# Mutating a minibinder against a bacterial transcription antiterminator

The target is a bacterial transcription antiterminator.

Target sequence: MNISLFCNSGMSTSIMAQKLQAAYDAAGIEHLVEAYDYSSLPDVAEDTQIIILGPQIAWAQEDVERDYPDKIVLTLGIQEFGNMNGENLKSRIDELMAN

Starting binder sequence: SPREAAEDLAEAIRLIRIAVRGVPSPGEGEALYEDLVASFRAMPTREIRQKTIRTLRRSAALVQ

All structures and binding changes here are computed predictions, unconfirmed by measurement.

1. Q: Binder Lys51, in helix 3, grazes target Trp59, Glu62 and Asp63. What does p.Lys51Glu do? A: The variant is a far poorer predicted binder, so the starting design stays. The new carboxylate lies close to target Glu62, and repulsion from this acidic patch is the likely cause.

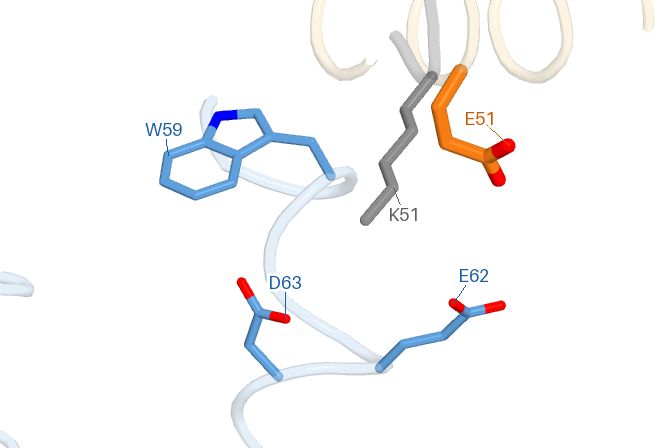
The p.Lys51Glu site, with the old side chain in gray, the new one in orange and target Trp59, Glu62 and Asp63 in blue. Throughout, dashed lines are the polar contacts of just the one model drawn; the description keeps to bonds found in a majority of the models.

2. Q: Binder Ile48, in helix 3, rests against target Trp59. How does p.Ile48Phe fare? A: It gives a much poorer predicted binder and is dropped. Phe48 finds no stable contact, although binder Ser39 gains a hydrogen bond to the backbone of target Gln56. The rigid ring probably cannot fit where isoleucine meets the tryptophan.

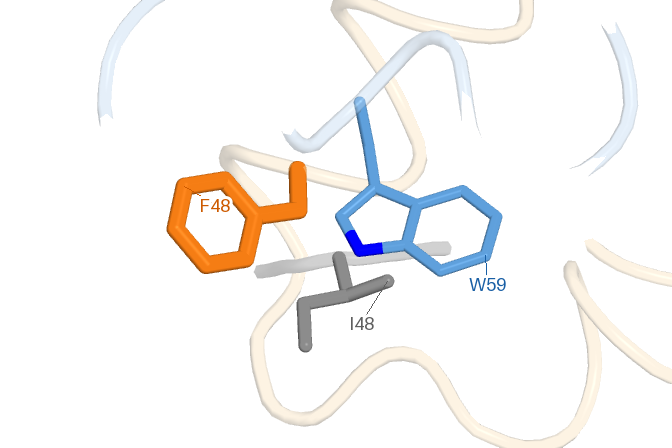
Mutation p.Ile48Phe beside target Trp59.

3. Q: Binder Glu28, in helix 2, only brushes target Gly82. What follows from p.Glu28Arg? A: This is a better predicted binder and becomes the best design so far. Arg28 lies against target Met84, suggesting that its longer side chain reaches nonpolar surface that glutamate misses. The charge reversal may also contribute.

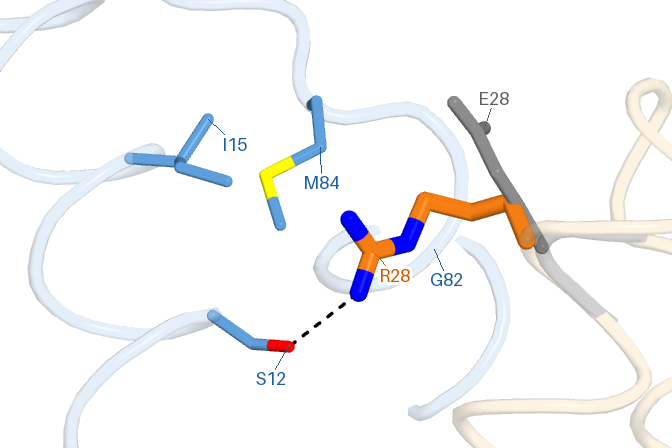
Mutation p.Glu28Arg with target Ser12, Ile15, Gly82 and Met84.

4. Q: Binder Ser59, in helix 3, contacts target Ile78 and makes a backbone hydrogen bond to target Gln79. Does p.Ser59Glu matter? A: Predicted binding is about the same, and serine stays. Glu59 sits against target Gly77 and Ile78 and bonds to the Ile78 backbone, apparently trading one hydrogen bond for another of similar worth.

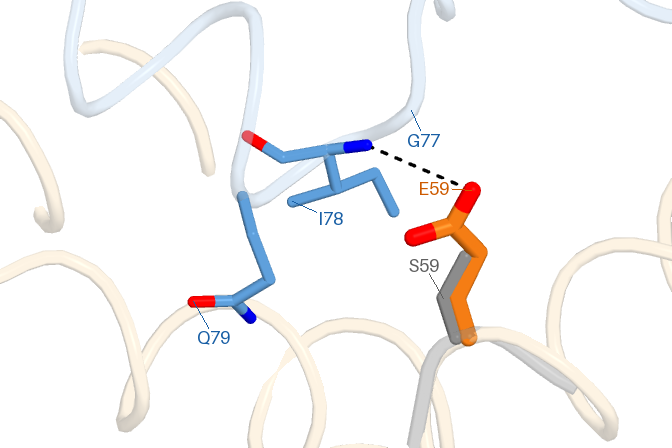
Mutation p.Ser59Glu with target Gly77, Ile78 and Gln79.

5. Q: Binder Leu62, late in helix 3, lightly touches target Gln79. What comes of p.Leu62Phe? A: The result is a poorer predicted binder, which is set aside. The ring makes no firmer contact with Gln79, while binder Ser59 loses its packing against target Ile78. The added bulk may disturb that nearby contact for nothing in return.

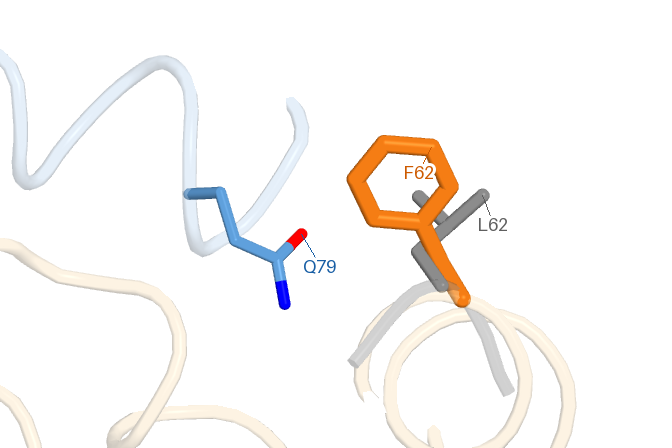
Mutation p.Leu62Phe beside target Gln79.

6. Q: Binder Thr55, in helix 3, just reaches target Ala58. What is the effect of p.Thr55Phe? A: The variant is a better predicted binder, and Phe55 joins Arg28 in the best design so far. The ring contacts target Pro55, Ala58, Thr75 and Ile78, and binder Lys51 settles against target Trp59. Phenylalanine seems to fill a largely nonpolar patch that threonine is too small to cover.

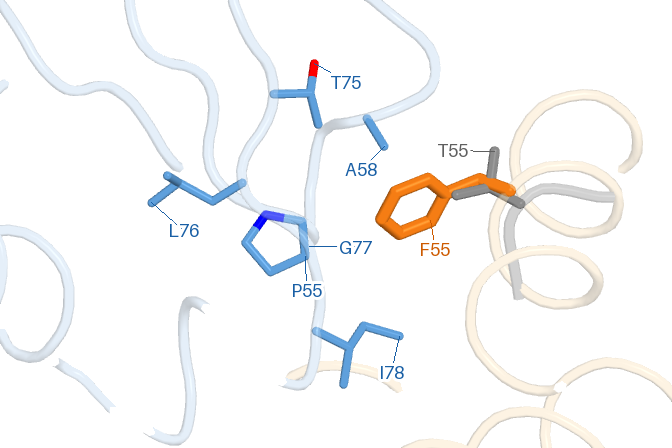
Mutation p.Thr55Phe with target Pro55, Ala58 and Thr75 through Ile78.

7. Q: In binder helix 2, Leu32 contacts target Ile78 and Phe81, and Leu36 contacts target Pro55, Gln56 and Ile78. Binder Lys51 leans on target Trp59. What happens with p.Leu32Lys, p.Leu36Phe and p.Lys51Leu together? A: They make a far poorer predicted binder, and none is kept. The binder cannot be placed reliably on the target. A charge on greasy surface, crowding at position 36 or the lost lysine could each be responsible, but their effects cannot be separated.

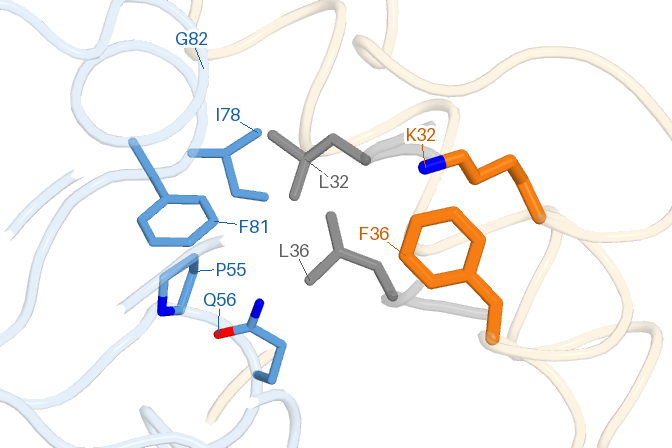
Mutations p.Leu32Lys and p.Leu36Phe, overlaid on the earlier design's pose, with target Pro55, Gln56, Ile78, Phe81 and Gly82.

8. Q: Binder Asp35, in helix 2, lies against target Gln56 and hydrogen bonds to it. How does p.Asp35Tyr compare? A: It is a poorer predicted binder than the best design so far and is discarded. Tyr35 keeps both interactions with Gln56 and also reaches target Ser9 and Met11, so the contacts do not explain the decline.

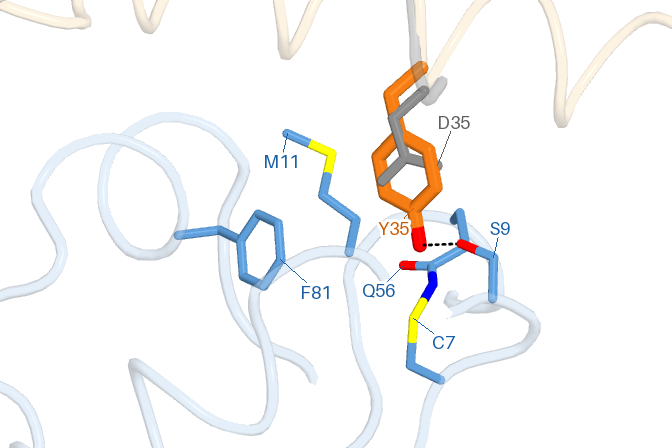
Mutation p.Asp35Tyr with target Cys7, Ser9, Met11, Gln56 and Phe81.

9. Q: What if the same binder Asp35, paired with target Gln56, undergoes p.Asp35Ser? A: Predicted binding is essentially unchanged, and aspartate remains. Ser35 keeps the hydrogen bond without the packing, and binder Arg28 picks up contact with target Met84 again. A small polar side chain appears sufficient here, with or without a charge.

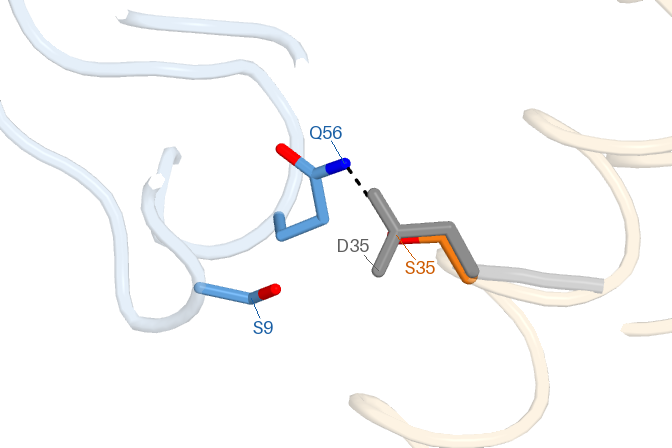
Mutation p.Asp35Ser with target Ser9 and Gln56.

10. Q: Binder Ser59 still touches target Ile78 and has its backbone bond to target Gln79. What does p.Ser59His change? A: The variant is a comparable predicted binder and is not adopted. His59 preserves both interactions and adds contact with target Gly77, so the site seems to have room for a larger polar residue without rewarding it.

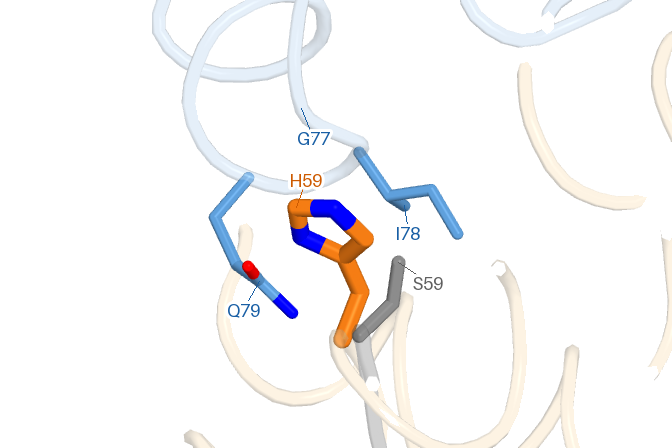
Mutation p.Ser59His with target Gly77, Ile78 and Gln79.

11. Q: With binder Ser59 again next to target Ile78 and Gln79, how does p.Ser59Pro fare? A: A far poorer predicted binder results, and serine is retained. Pro59 has no lasting target contact, and binder Phe55 loses target Ile78. Binder Ala61 now bonds backbone to backbone with Ile78, and binder Arg28 meets target Gly82. Proline lacks an amide hydrogen and probably distorts helix 3, shifting the pose.

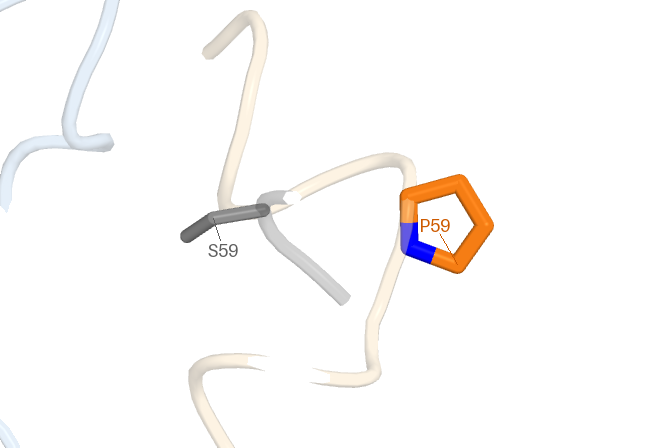
The p.Ser59Pro site, with the old binder overlaid on the new pose.

12. Q: Binder Ser39, in helix 2, makes only glancing contact with target Gln56 at this stage. What does p.Ser39Tyr do? A: It yields a poorer predicted binder and is left out. Tyr39 bonds to the backbone of target Asn8 and Ser9 and lies against Asn8 and Gln56. However, packing is lost between binder Asp35 and target Gln56, and between binder Met43 and target Trp59. Accommodating the ring may cost more than its contacts return.

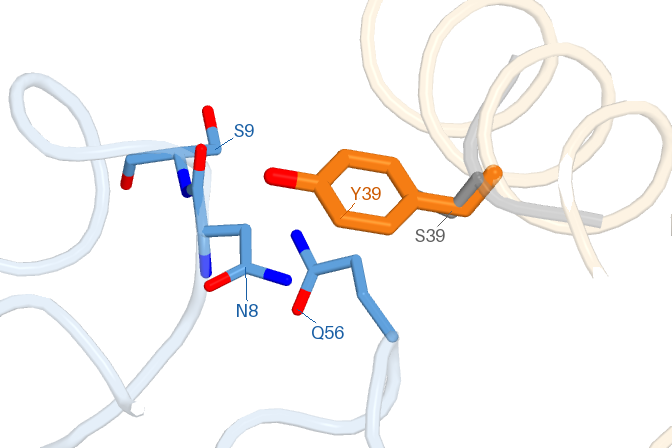
Mutation p.Ser39Tyr with target Asn8, Ser9 and Gln56.

13. Q: Binder Leu36, in helix 2, sits among target Pro55, Gln56 and Ile78. What follows from p.Leu36Asn? A: This is a much poorer predicted binder, so leucine stays. Asn36 only skims those residues, binder Leu32 loses Ile78, and binder Asp35 loses its hold on Gln56, though binder Arg28 gains contact with target Gly82 and Met84. Leucine's nonpolar bulk likely seats this whole stretch of helix.

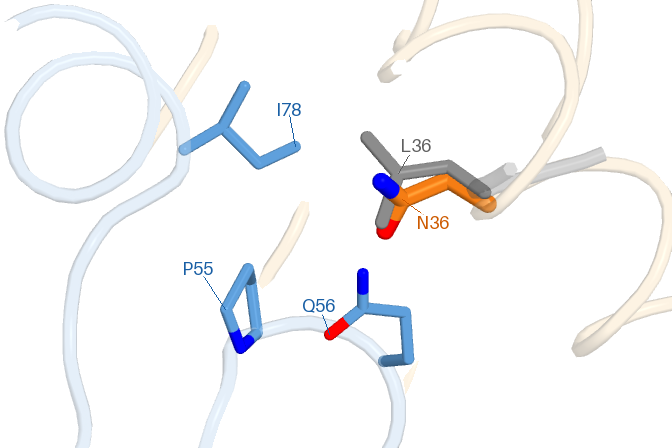
Mutation p.Leu36Asn with target Pro55, Gln56 and Ile78.

14. Q: Binder Phe55 spans target Pro55, Ala58, Thr75 and Ile78. How does p.Phe55Val compare? A: Valine makes a poorer predicted binder, and phenylalanine is kept. Val55 reaches only Ala58, and binder Lys51 comes off target Trp59, while binder Asp35 gains a hydrogen bond to target Ser9. Together with the threonine comparison, this suggests that the patch needs size as well as hydrophobicity.

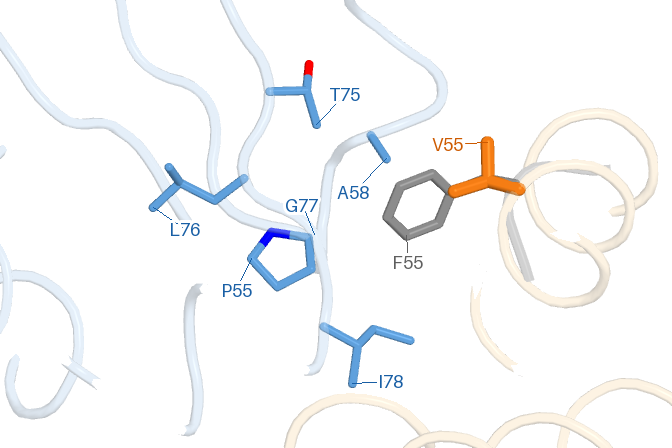
Mutation p.Phe55Val with target Pro55, Ala58 and Thr75 through Ile78.

15. Q: Binder Leu56, in helix 3, has marginal contact with target Ile78. What comes of p.Leu56Gln? A: The variant is a far poorer predicted binder and is dropped. Gln56 holds no stable contact, binder Ile48 leaves target Trp59, and binder Phe55 leaves target Pro55 and Ala58. Binder Arg54 instead meets Trp59 and forms a salt bridge with target Asp63, while binder Arg28 touches target Gly82. Leucine may help position helix 3 from within the binder.

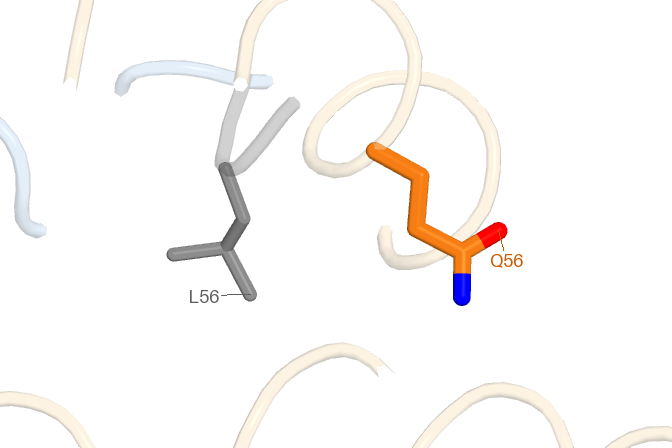
The p.Leu56Gln site, with the old binder overlaid on the new pose.

16. Q: Binder Leu9, in helix 1, has no consistent contact with the target. What is the effect of p.Leu9Glu? A: Predicted binding stays about level, and the mutation is not carried forward. Glu9 also makes no stable contact, which probably explains the tolerance. Elsewhere, binder Arg28 gains a hydrogen bond to the backbone of target Asn83.

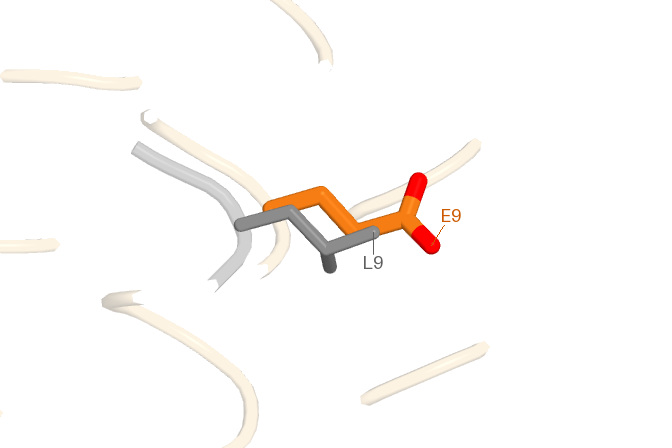
The binder at the p.Leu9Glu site.

17. Q: Binder loop residue Pro24 rests on target Asn83. In helix 3, binder Thr52 grazes target Trp59, and binder Ser59 meets target Ile78 and Gln79. What do p.Pro24Glu, p.Thr52Gln and p.Ser59Glu do together? A: They give a better predicted binder, and all three enter the best design so far. Glu24 keeps the Asn83 contact and adds a backbone hydrogen bond to it. Gln52 lies against Trp59 and bonds to the backbone of target Pro55, Ala58 and Trp59. Glu59 repeats its contacts from variant 4, while binder Ala19 loses its backbone bond to Gln79. Glutamine's long reach is a plausible contributor, and p.Ser59Glu alone was neutral in an earlier design, but no single mutation can be credited.

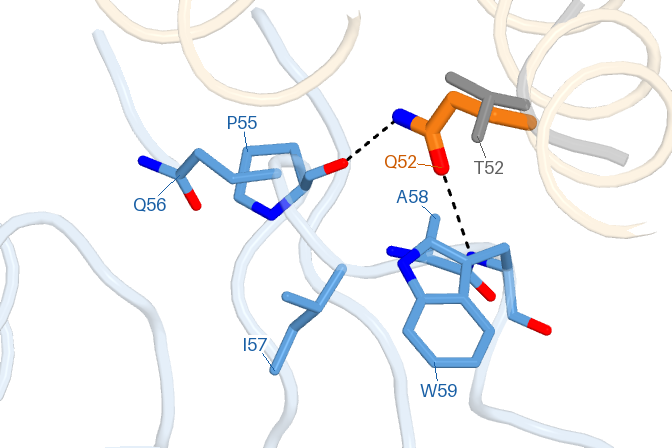
Mutation p.Thr52Gln with target Pro55 through Trp59.

18. Q: Binder loop residues Val23 and Met43 contact target Gly82 and Trp59 respectively, and binder Arg28 now bonds to the Gly82 backbone. How do p.Val23Met, p.Arg28His and p.Met43Val fare together? A: The combination is a poorer predicted binder and is set aside. Met23 extends to target Ile78 and Gln79, His28 keeps the Gly82 bond, and binder Ala19, Arg21 and Val63 gain contacts with Gln79. Yet Val43 hardly reaches Trp59, and binder Gln52 loses its bond to target Ala58. Losses around the tryptophan may outweigh the gains, though no mutation is tested alone.

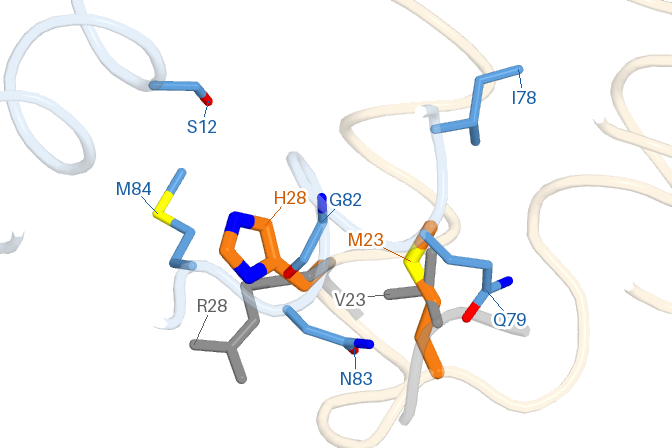
Mutations p.Val23Met and p.Arg28His with target Ser12, Ile78, Gln79 and Gly82 through Met84.

19. Q: Binder Glu59 lies against target Gly77 and Ile78 and bonds to the Ile78 backbone. What does p.Glu59Leu do? A: It produces a poorer predicted binder, so glutamate stays. Leu59 touches the same residues but cannot make the side-chain hydrogen bond, and binder Phe55 loses Ile78. Since serine, histidine and glutamate perform similarly, this stretch of target backbone seems to prefer a polar neighbor.

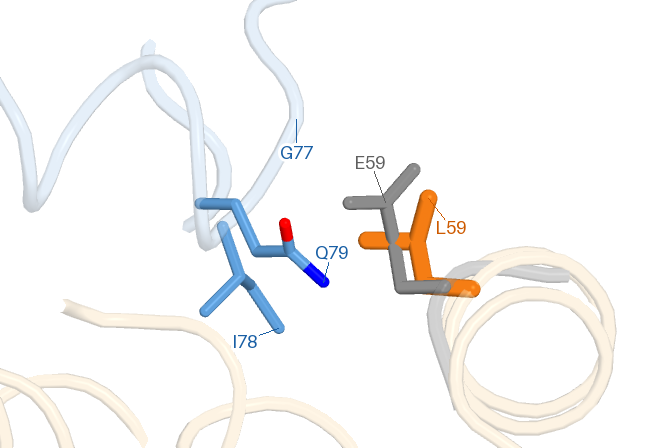
Mutation p.Glu59Leu with target Gly77, Ile78 and Gln79.

The best design overall is variant 17, which carries p.Pro24Glu, p.Glu28Arg, p.Thr52Gln, p.Thr55Phe and p.Ser59Glu. It is a far better predicted binder than the starting design, and its interface is modelled with confidence.

Final binder sequence: SPREAAEDLAEAIRLIRIAVRGVESPGRGEALYEDLVASFRAMPTREIRQKQIRFLRREAALVQ

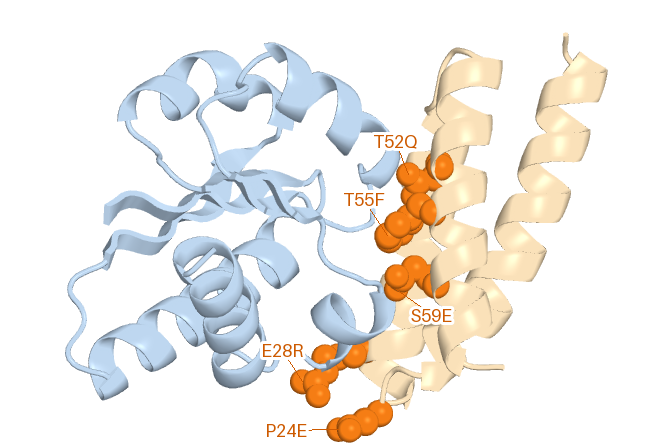
The final complex, with the target in pale blue, the binder in pale orange and side chains that differ from the start as orange spheres.

The predictions favor a binder that covers the nonpolar surface around target Pro55, Ala58, Ile78 and Phe81, using leucines at binder positions 32 and 36 and a large aromatic ring at 55, probably supported by binder Leu56. They also favor surrounding target Trp59 with binder Met43, Ile48, Lys51 and Gln52. In the final model, that lysine forms a salt bridge with target Asp63, and the glutamine bonds to the target backbone.

Around this core, the predictions favor polar side chains on the binder: a small hydrogen-bonding one at 35 for target Gln56, arginine over glutamate at 28 near target Gly82 and Met84, and serine, histidine or glutamate at 59. They argue against a negative charge at 51, polar replacements at 36 or 56, proline or leucine at 59, and bulky rings at 35, 39, 48 or 62, even where a ring adds contacts.